# Substitutions in a nanobody against an AraC-family transcriptional regulator

The target is a putative transcriptional regulator of the AraC family from Burkholderiales; the sequence shown may be one domain of it.

Target sequence: MAVDRAYRSEDLSIASLATRLSAPEYRLRRLINQRLGHRNFNAFVNGFRLAEAMAALADPGKRDLPVLTIALTAGFQSIGPFNRAFKTATGLTPTEFRREKLAES

Starting nanobody (numbered sequentially, not by an antibody scheme): QVQLQESGGGLVQPGGSLRLSCAASGSIFFILSMGWYRQTPGNQRELVATIPIGDITAYADSLKGRFTISRENAENTVYLQMNSLKPEDTAIYYCKYALYGDSGDLEEYWGQGTQVTVSS

Modelled complex:
Amino acid sequence: MAVDRAYRSEDLSIASLATRLSAPEYRLRRLINQRLGHRNFNAFVNGFRLAEAMAALADPGKRDLPVLTIALTAGFQSIGPFNRAFKTATGLTPTEFRREKLAES
Amino acid sequence: QVQLQESGGGLVQPGGSLRLSCAASGSIFFILSMGWYRQTPGNQRELVATIPIGDITAYADSLKGRFTISRENAENTVYLQMNSLKPEDTAIYYCKYALYGDSGDLEEYWGQGTQVTVSS
């Protein structure tokens, strides 16, 4: 299956996801292409971007990183879409989530 | 397409415990998150707990320490263990899944609700 411009913009996200899952990138690409089709790839990858952001927000060593920095590092393009996706997945804003996790000690 | 089945609600005395469960079935490719929300009459649904991809849980601040969310991946089931129940926990509890199914789009599914009543 030929890859269009959307595939190129997704390569960095796939690479970071493959590293996090300790899986070969080609295997991850094959699975995603077989299951989701091209147009849903970015939405699927956003789930793993959220997991990376959640880990960073829960990390005491990163308590001073701005939420925007964490969102961009995880692969989101801007704070608005990140906040919406984060709230959908967790039920909390990123700031509320960080406060909750860091209070747990 | 996707169907949620909730169970475990009921009547309990203050200080008691209940365990809610919610199993998802149907055409599921990938589950982004599972969770529990609750609603009292005249109010909006409010967060209780979620367990998104990556297993990092989230709780409403006031419920931390009394409620525990967990999941069983092999059966697409989410649980809510509720301990030290108080009368203010009386509500209809809804499970929610955010998932990808046959459509390829992210979809949200809600259970029909299970009543939890805490009274002496």

All structures and binding outcomes below come from computation; none has been tested at the bench.

## 1. I56L

The first variant changes I56 in CDR2 of the binder, which rests against M54, A55 and F97 of the target. The model expects it to bind about as well as the starting design, which remains the current lead. L56 meets the same three target residues. Leucine and isoleucine are similar in size and greasiness, which probably explains the tie.

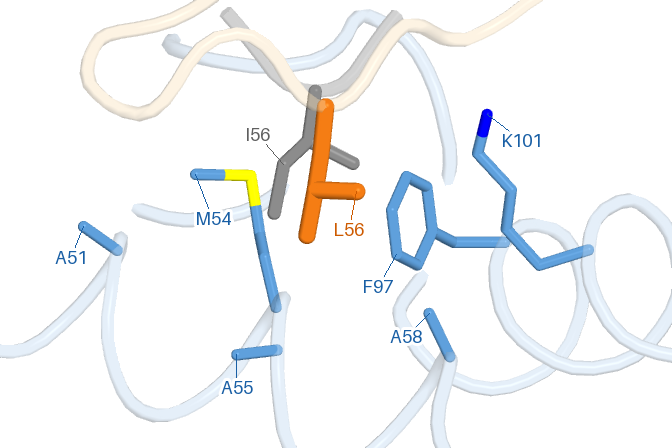
I56L in close-up, with the old side chain in gray, the new one in orange and target residues including M54, A55 and F97 in blue. Here and below, any dashes link polar atoms that lie close in one sampled model; the text follows the consensus of the predictions, so the two can differ.

## 2. A58L/E107A

Two substitutions come together here. A58, at the end of CDR2, sits against target F97, while E107 in CDR3 has no lasting contact with the target. The pair is predicted to bind worse, and the current lead stays. L58 reaches target L92 as well as F97, but binder T50 loses its hydrogen bond to the backbone of target T90, and I56 loses F97. Those losses may outweigh the added greasy contact, though the pair cannot be separated.

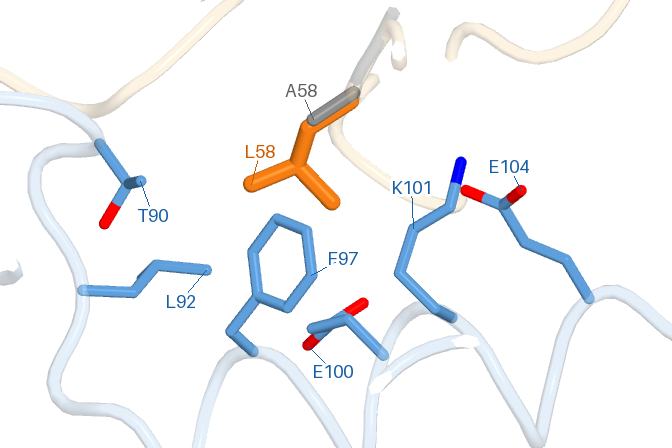
A58L, with the old binder laid onto the new pose, near target residues L92, F97 and K101.

## 3. F30L/A58L

This variant keeps A58L but pairs it with F30L in CDR1. F30 lies against target F44 and F48, and A58 against F97. The outcome is a predicted loss, so the lead is unchanged. Neither new side chain is placed reliably, so the contacts offer no explanation, and neither substitution can be blamed alone.

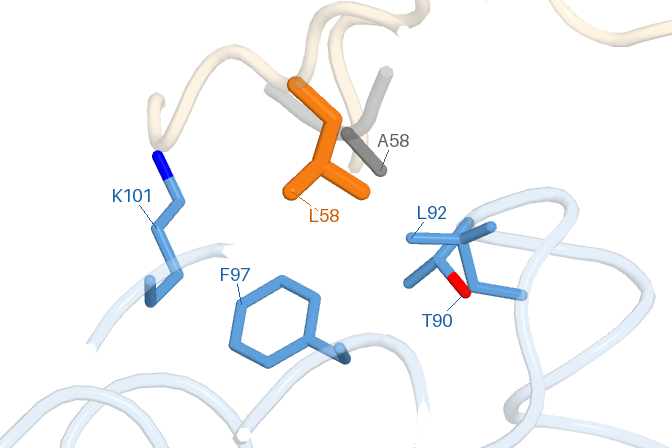
A58L in the variant that also carries F30L, near target residues T90, L92, F97 and K101.

## 4. S33G/A98G

Both substitutions shrink a side chain to glycine. S33 in CDR1 makes a hydrogen bond to the backbone of target A89 and rests against that residue; A98 in CDR3 has no lasting target contact. The model rates this variant more likely to bind, and it becomes the current lead. The binder shifts on the target: F29 gains N40, F30 gains G47 and L32 gains L50, while T57 loses its side-chain hydrogen bond to K101. Less bulk may let the binder settle into this new pose, but which glycine matters is unknown.

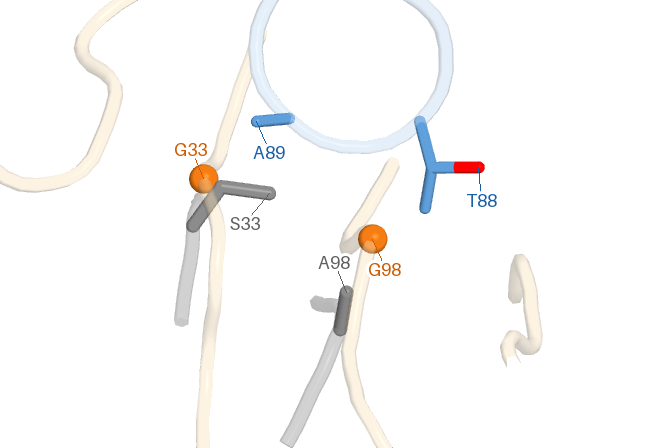
S33G and A98G beside target residues T88 and A89.

## 5. Y100F

In the lead, Y100 of CDR3 rests against target A43 and N46 and hydrogen-bonds to N46. Replacing it with phenylalanine removes only the hydroxyl group. The result is a large predicted loss, and the lead is kept. F100 still touches A43 but no longer N46, and binder D102 loses its backbone hydrogen bond to N40. The likely reason is that phenylalanine cannot make the polar contact with N46.

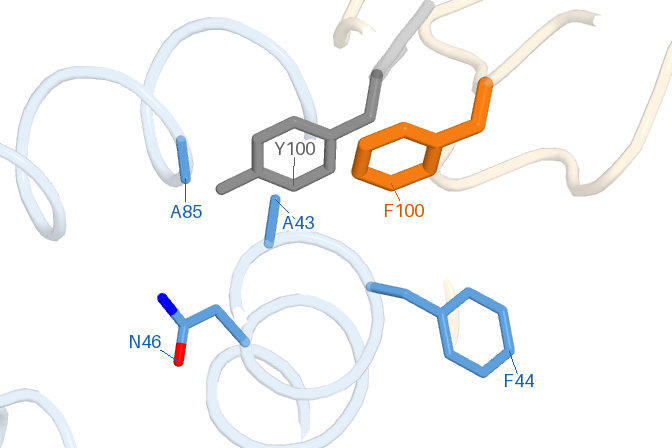
Y100F near target residues A43, F44 and N46.

## 6. F30L

F30L now appears without A58L. In the lead, F30 of CDR1 sits against target F44 and G47. This variant is predicted to bind better and becomes the current lead, which now carries L30, G33 and G98. L30 only grazes A43, F44 and G47, while the neighboring binder residue F29 gains contact with F44. Perhaps the smaller side chain makes room for F29, which would take over part of the hydrophobic contact.

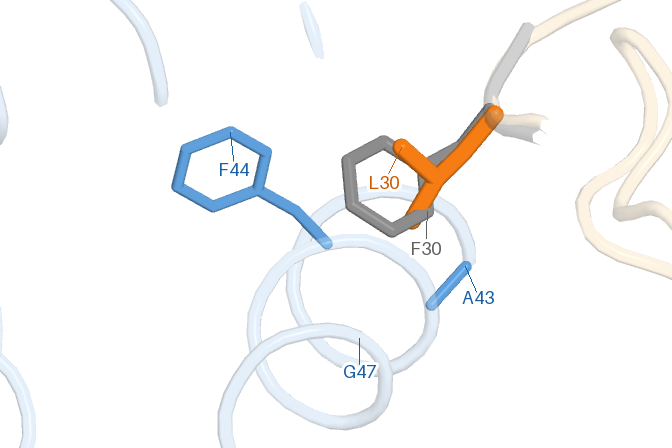
F30L beside target residues A43, F44 and G47.

## 7. P52A/D102R

One substitution falls in CDR2 and one in CDR3. P52 rests against target M54 and T90, and D102 makes a backbone hydrogen bond to N40. By the model, the double variant is less likely to bind, and the lead stands. A52 keeps M54 but loses T90; R102 merely brushes N40, without the hydrogen bond. Binder I56 also loses A55 and K101. The lost contacts fit the drop, but the two substitutions are not separated.

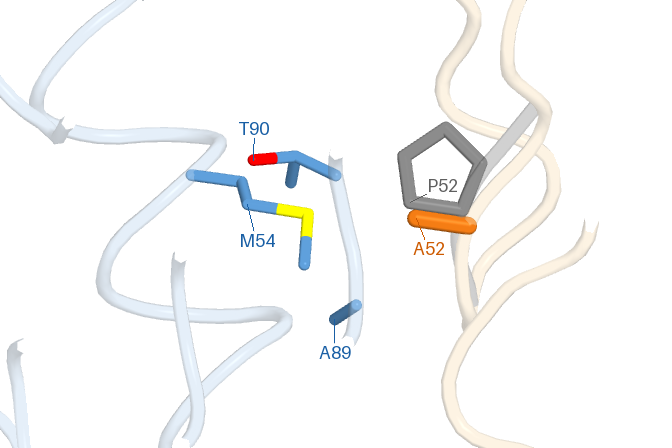
P52A near target residues M54, A89 and T90.

## 8. G54E

G54, in CDR2, makes only a light contact with target A51. Glutamate adds both bulk and negative charge. A large predicted loss follows, and the lead is retained. E54 does press against A51, yet I53 loses G47 and I56 loses A55. The larger side chain may disturb its CDR2 neighbors, costing more than it adds.

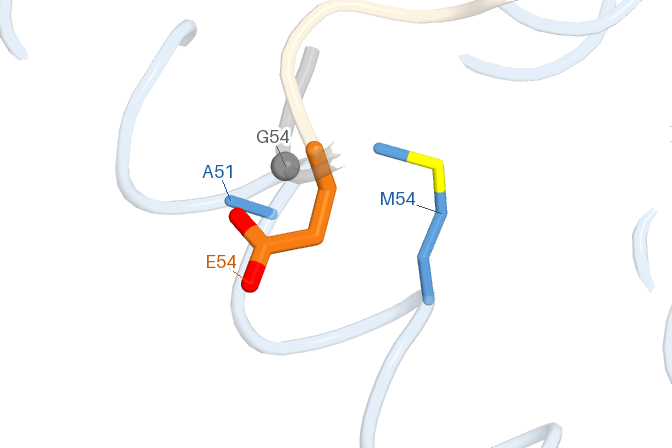
G54E beside target residues A51 and M54.

## 9. G33M

Position 33 returns, this time with methionine replacing the glycine that grazes target A89. This variant is predicted to bind far worse, so the lead does not change. The model cannot settle on a position for M33, and the contacts say little more. A long side chain may simply be too large here.

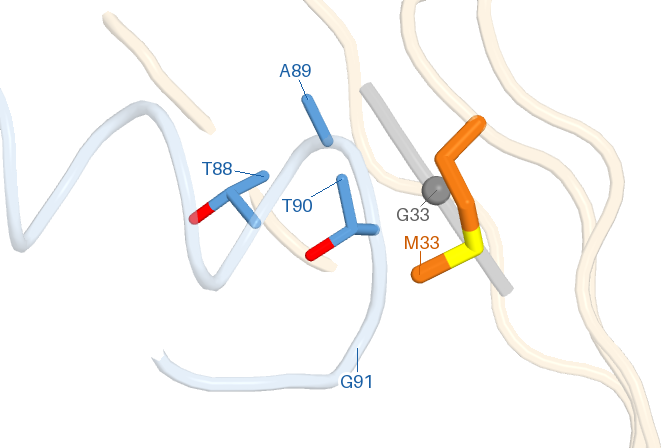
G33M near target residues T88, A89, T90 and G91.

## 10. D105P

D105 in CDR3 forms a salt bridge with target R39. Proline has no charge to offer in its place. The model forecasts a much weaker binder, and the current lead remains. P105 only skims T88, and the whole pose moves: F29 loses N40 and A43, and L32 loses L50, despite some new contacts elsewhere. Loss of the charge pairing with R39 is the likely main cost.

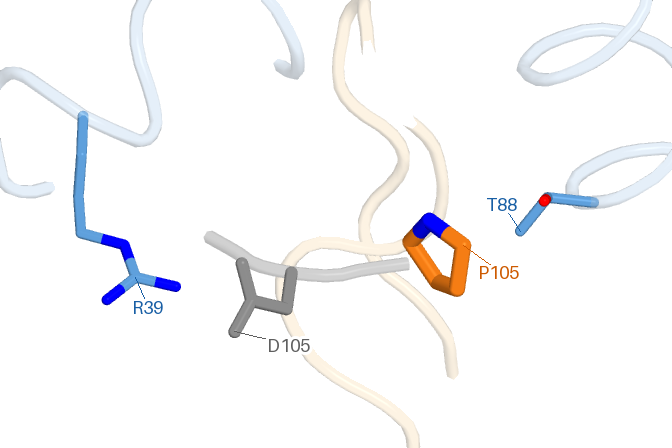
D105P near target residues R39 and T88.

## 11. G104N

Next to D105, G104 contributes a backbone hydrogen bond to target N40. Asparagine adds a polar side chain. Again the predicted loss is large, and the lead holds. N104 gains a hydrogen bond to R39, but the backbone bonds from both G104 and D102 to N40 disappear, and Y100 no longer rests against N46. One new polar contact probably does not repay those losses.

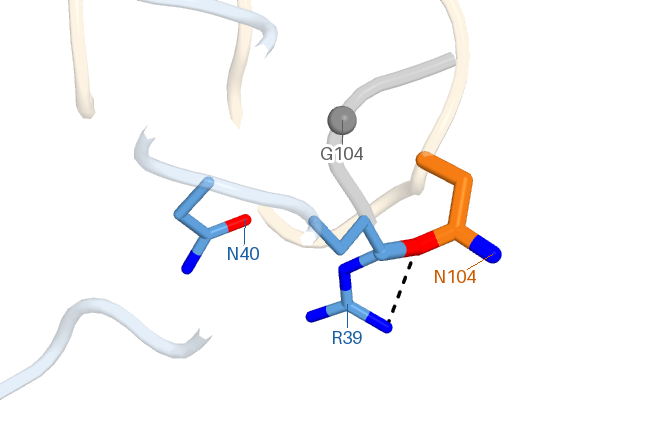
G104N beside target residues R39 and N40.

## 12. A58L/E107A

The pair from the second variant is tried again in the current lead. Here A58 lightly touches target L92 and K101, and E107 lightly touches T88. This time binding is predicted to be about the same, so the lead is not replaced. L58 meets L92, F97, E100 and K101, while A107 keeps only the slight contact with T88. More contact brings no predicted benefit, and the contacts do not show why.

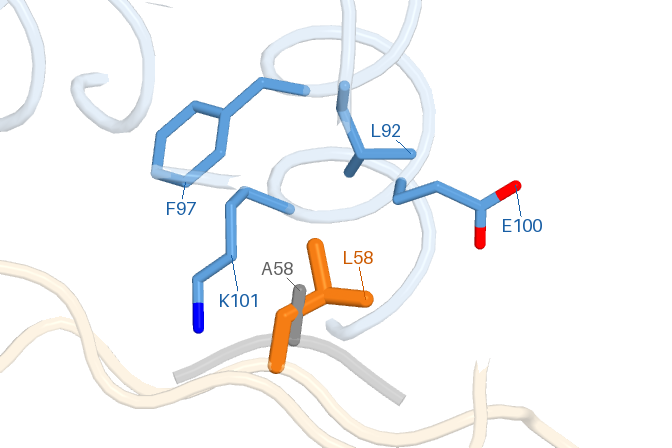
A58L near target residues L92, F97, E100 and K101.

## 13. G33K

Lysine now replaces G33, which grazes target A89. The predicted loss is large, and the lead stays in place. As with methionine, the model finds no reliable position for the new side chain. Lysine is charged and methionine is not, so the length they share is the likelier problem.

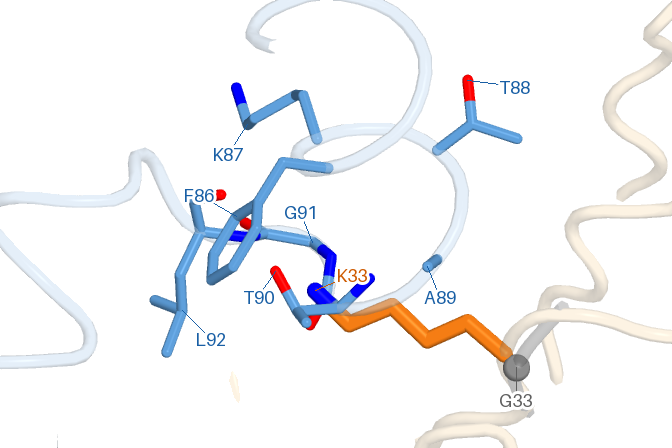
G33K, with the variant laid onto the earlier design's pose, near target residues T88, A89 and T90.

## 14. I56E/Y100F

I56 touches target M54, A55, F97 and K101, and Y100 both contacts and hydrogen-bonds to N46 while resting against A43. The double variant is predicted to bind far worse, leaving the lead as it was. Neither new side chain is placed with confidence. Y100F alone already gave a large predicted loss, so this result cannot show how much I56E adds, although a charged group suits a greasy contact poorly.

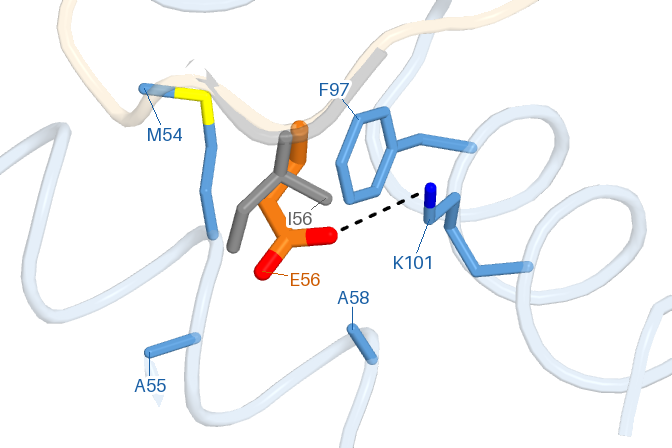
I56E near target residues M54, A55, F97 and K101.

## 15. P52A/A58L

Two CDR2 substitutions seen earlier in other pairs are now combined. P52 rests against target M54 and T90; A58 grazes L92 and K101. The model sees no real difference in binding, and the lead is kept. A52 retains M54 but not T90, whereas L58 sits firmly against L92, E100 and K101. Contacts gained at one position may offset those lost at the other.

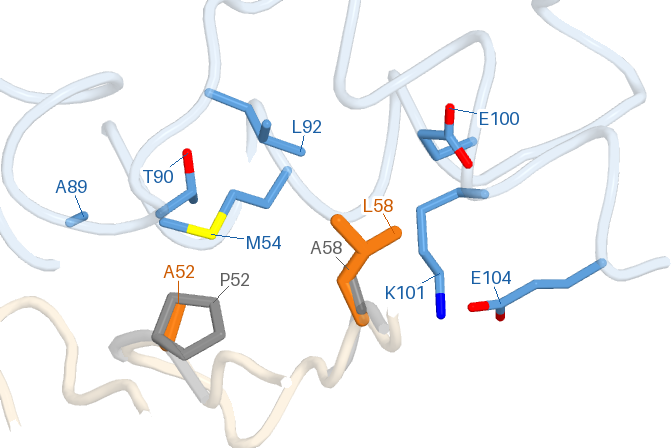
A58L and P52A near target residues M54, T90, L92 and K101.

## 16. Y100F

Y100F is tested alone once more, now in the lead carrying L30. Y100 still touches target A43 and N46 and hydrogen-bonds to N46. Binding is again predicted to be far worse, and the lead survives. F100 keeps only A43. The missing hydroxyl, and with it the bond to N46, remains the likeliest reason.

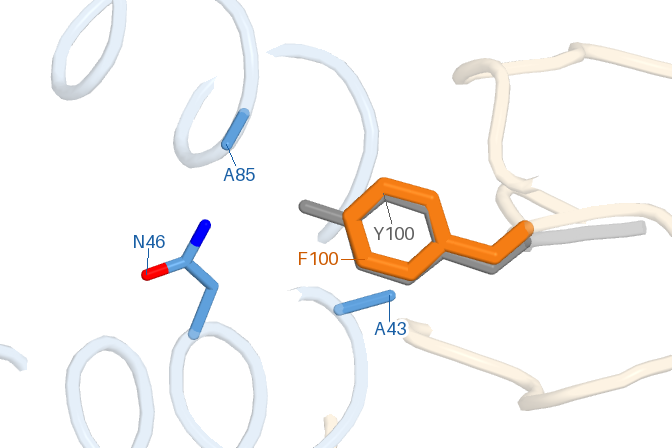
Y100F near target residues A43, N46 and A85.

## 17. G54L

Leucine replaces G54, which lightly touches target A51. Unlike glutamate, it adds bulk without charge. The model gives another large predicted loss, and the lead carries on. L54 rests against A51, and binder E108 gains a hydrogen bond to T88, but I56 loses A55, as it did with G54E. Size, more than charge, seems the likely difficulty.

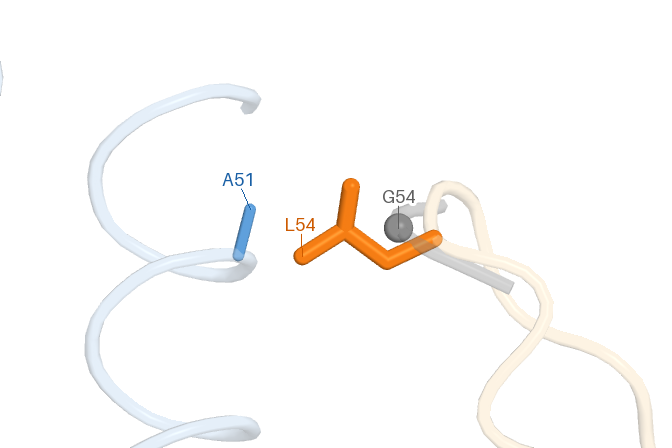
G54L beside target residue A51.

## 18. L106I

L106 in CDR3 lies against target R84, A85 and T88. Isoleucine is equally greasy but shaped differently. This variant is predicted to bind worse, so the lead stands. I106 keeps A85 and T88 but loses R84; Y100 loses its contacts with N46, and D102 its backbone hydrogen bond to N40. The change of shape may disturb CDR3 as a whole.

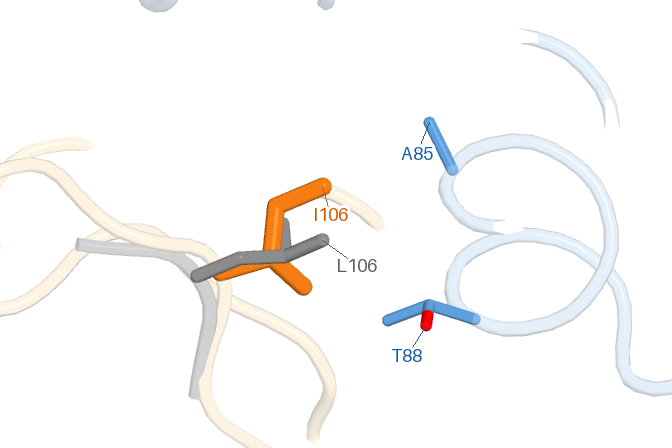
L106I, with the old binder laid onto the new pose, near target residues A85 and T88.

## The final design

The best design is the lead from the sixth variant, carrying F30L, S33G and A98G. It is predicted to bind far better than the starting nanobody, and its modelled interface is confident.

Final sequence: QVQLQESGGGLVQPGGSLRLSCAASGSIFLILGMGWYRQTPGNQRELVATIPIGDITAYADSLKGRFTISRENAENTVYLQMNSLKPEDTAIYYCKYGLYGDSGDLEEYWGQGTQVTVSS

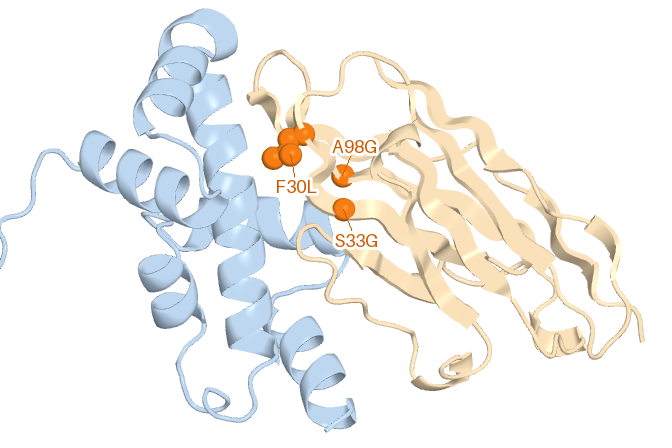
The whole final complex, with the target in pale blue, the binder in pale orange and the side chains that differ from the start as orange spheres.

## What this target wants from a binder

The predictions favor a CDR3 that meets the target's R39, N40, A43 and N46 with specific chemistry. Position 100 wants a tyrosine, since losing its hydroxyl is costly in both leads tested. Position 105 favors an acid facing R39, though proline is the only alternative tried. Position 104 favors glycine over asparagine, with its backbone bonded to N40, and position 106 favors leucine over isoleucine against R84, A85 and T88.

In CDR2, position 56 should stay greasy to meet M54, A55 and F97. Leucine serves as well as isoleucine in the starting design; glutamate was tried only alongside a damaging change. Position 54 favors glycine, as both larger side chains fare far worse. Positions 52 and 58 look more tolerant: P52A with A58L is neutral in the final lead, though neither was tested alone.

In CDR1, leucine is preferred to phenylalanine at position 30 once G33 and G98 are present. Position 33 should stay small beside A89, avoiding long side chains, charged or not. Glycine entered there together with A98G, so its own share of the gain is unknown.

The broad lesson is to avoid adding bulk where the binder lies close to the target, and to avoid trading an established polar contact for a new one nearby. Extra contact alone does not ensure a better prediction.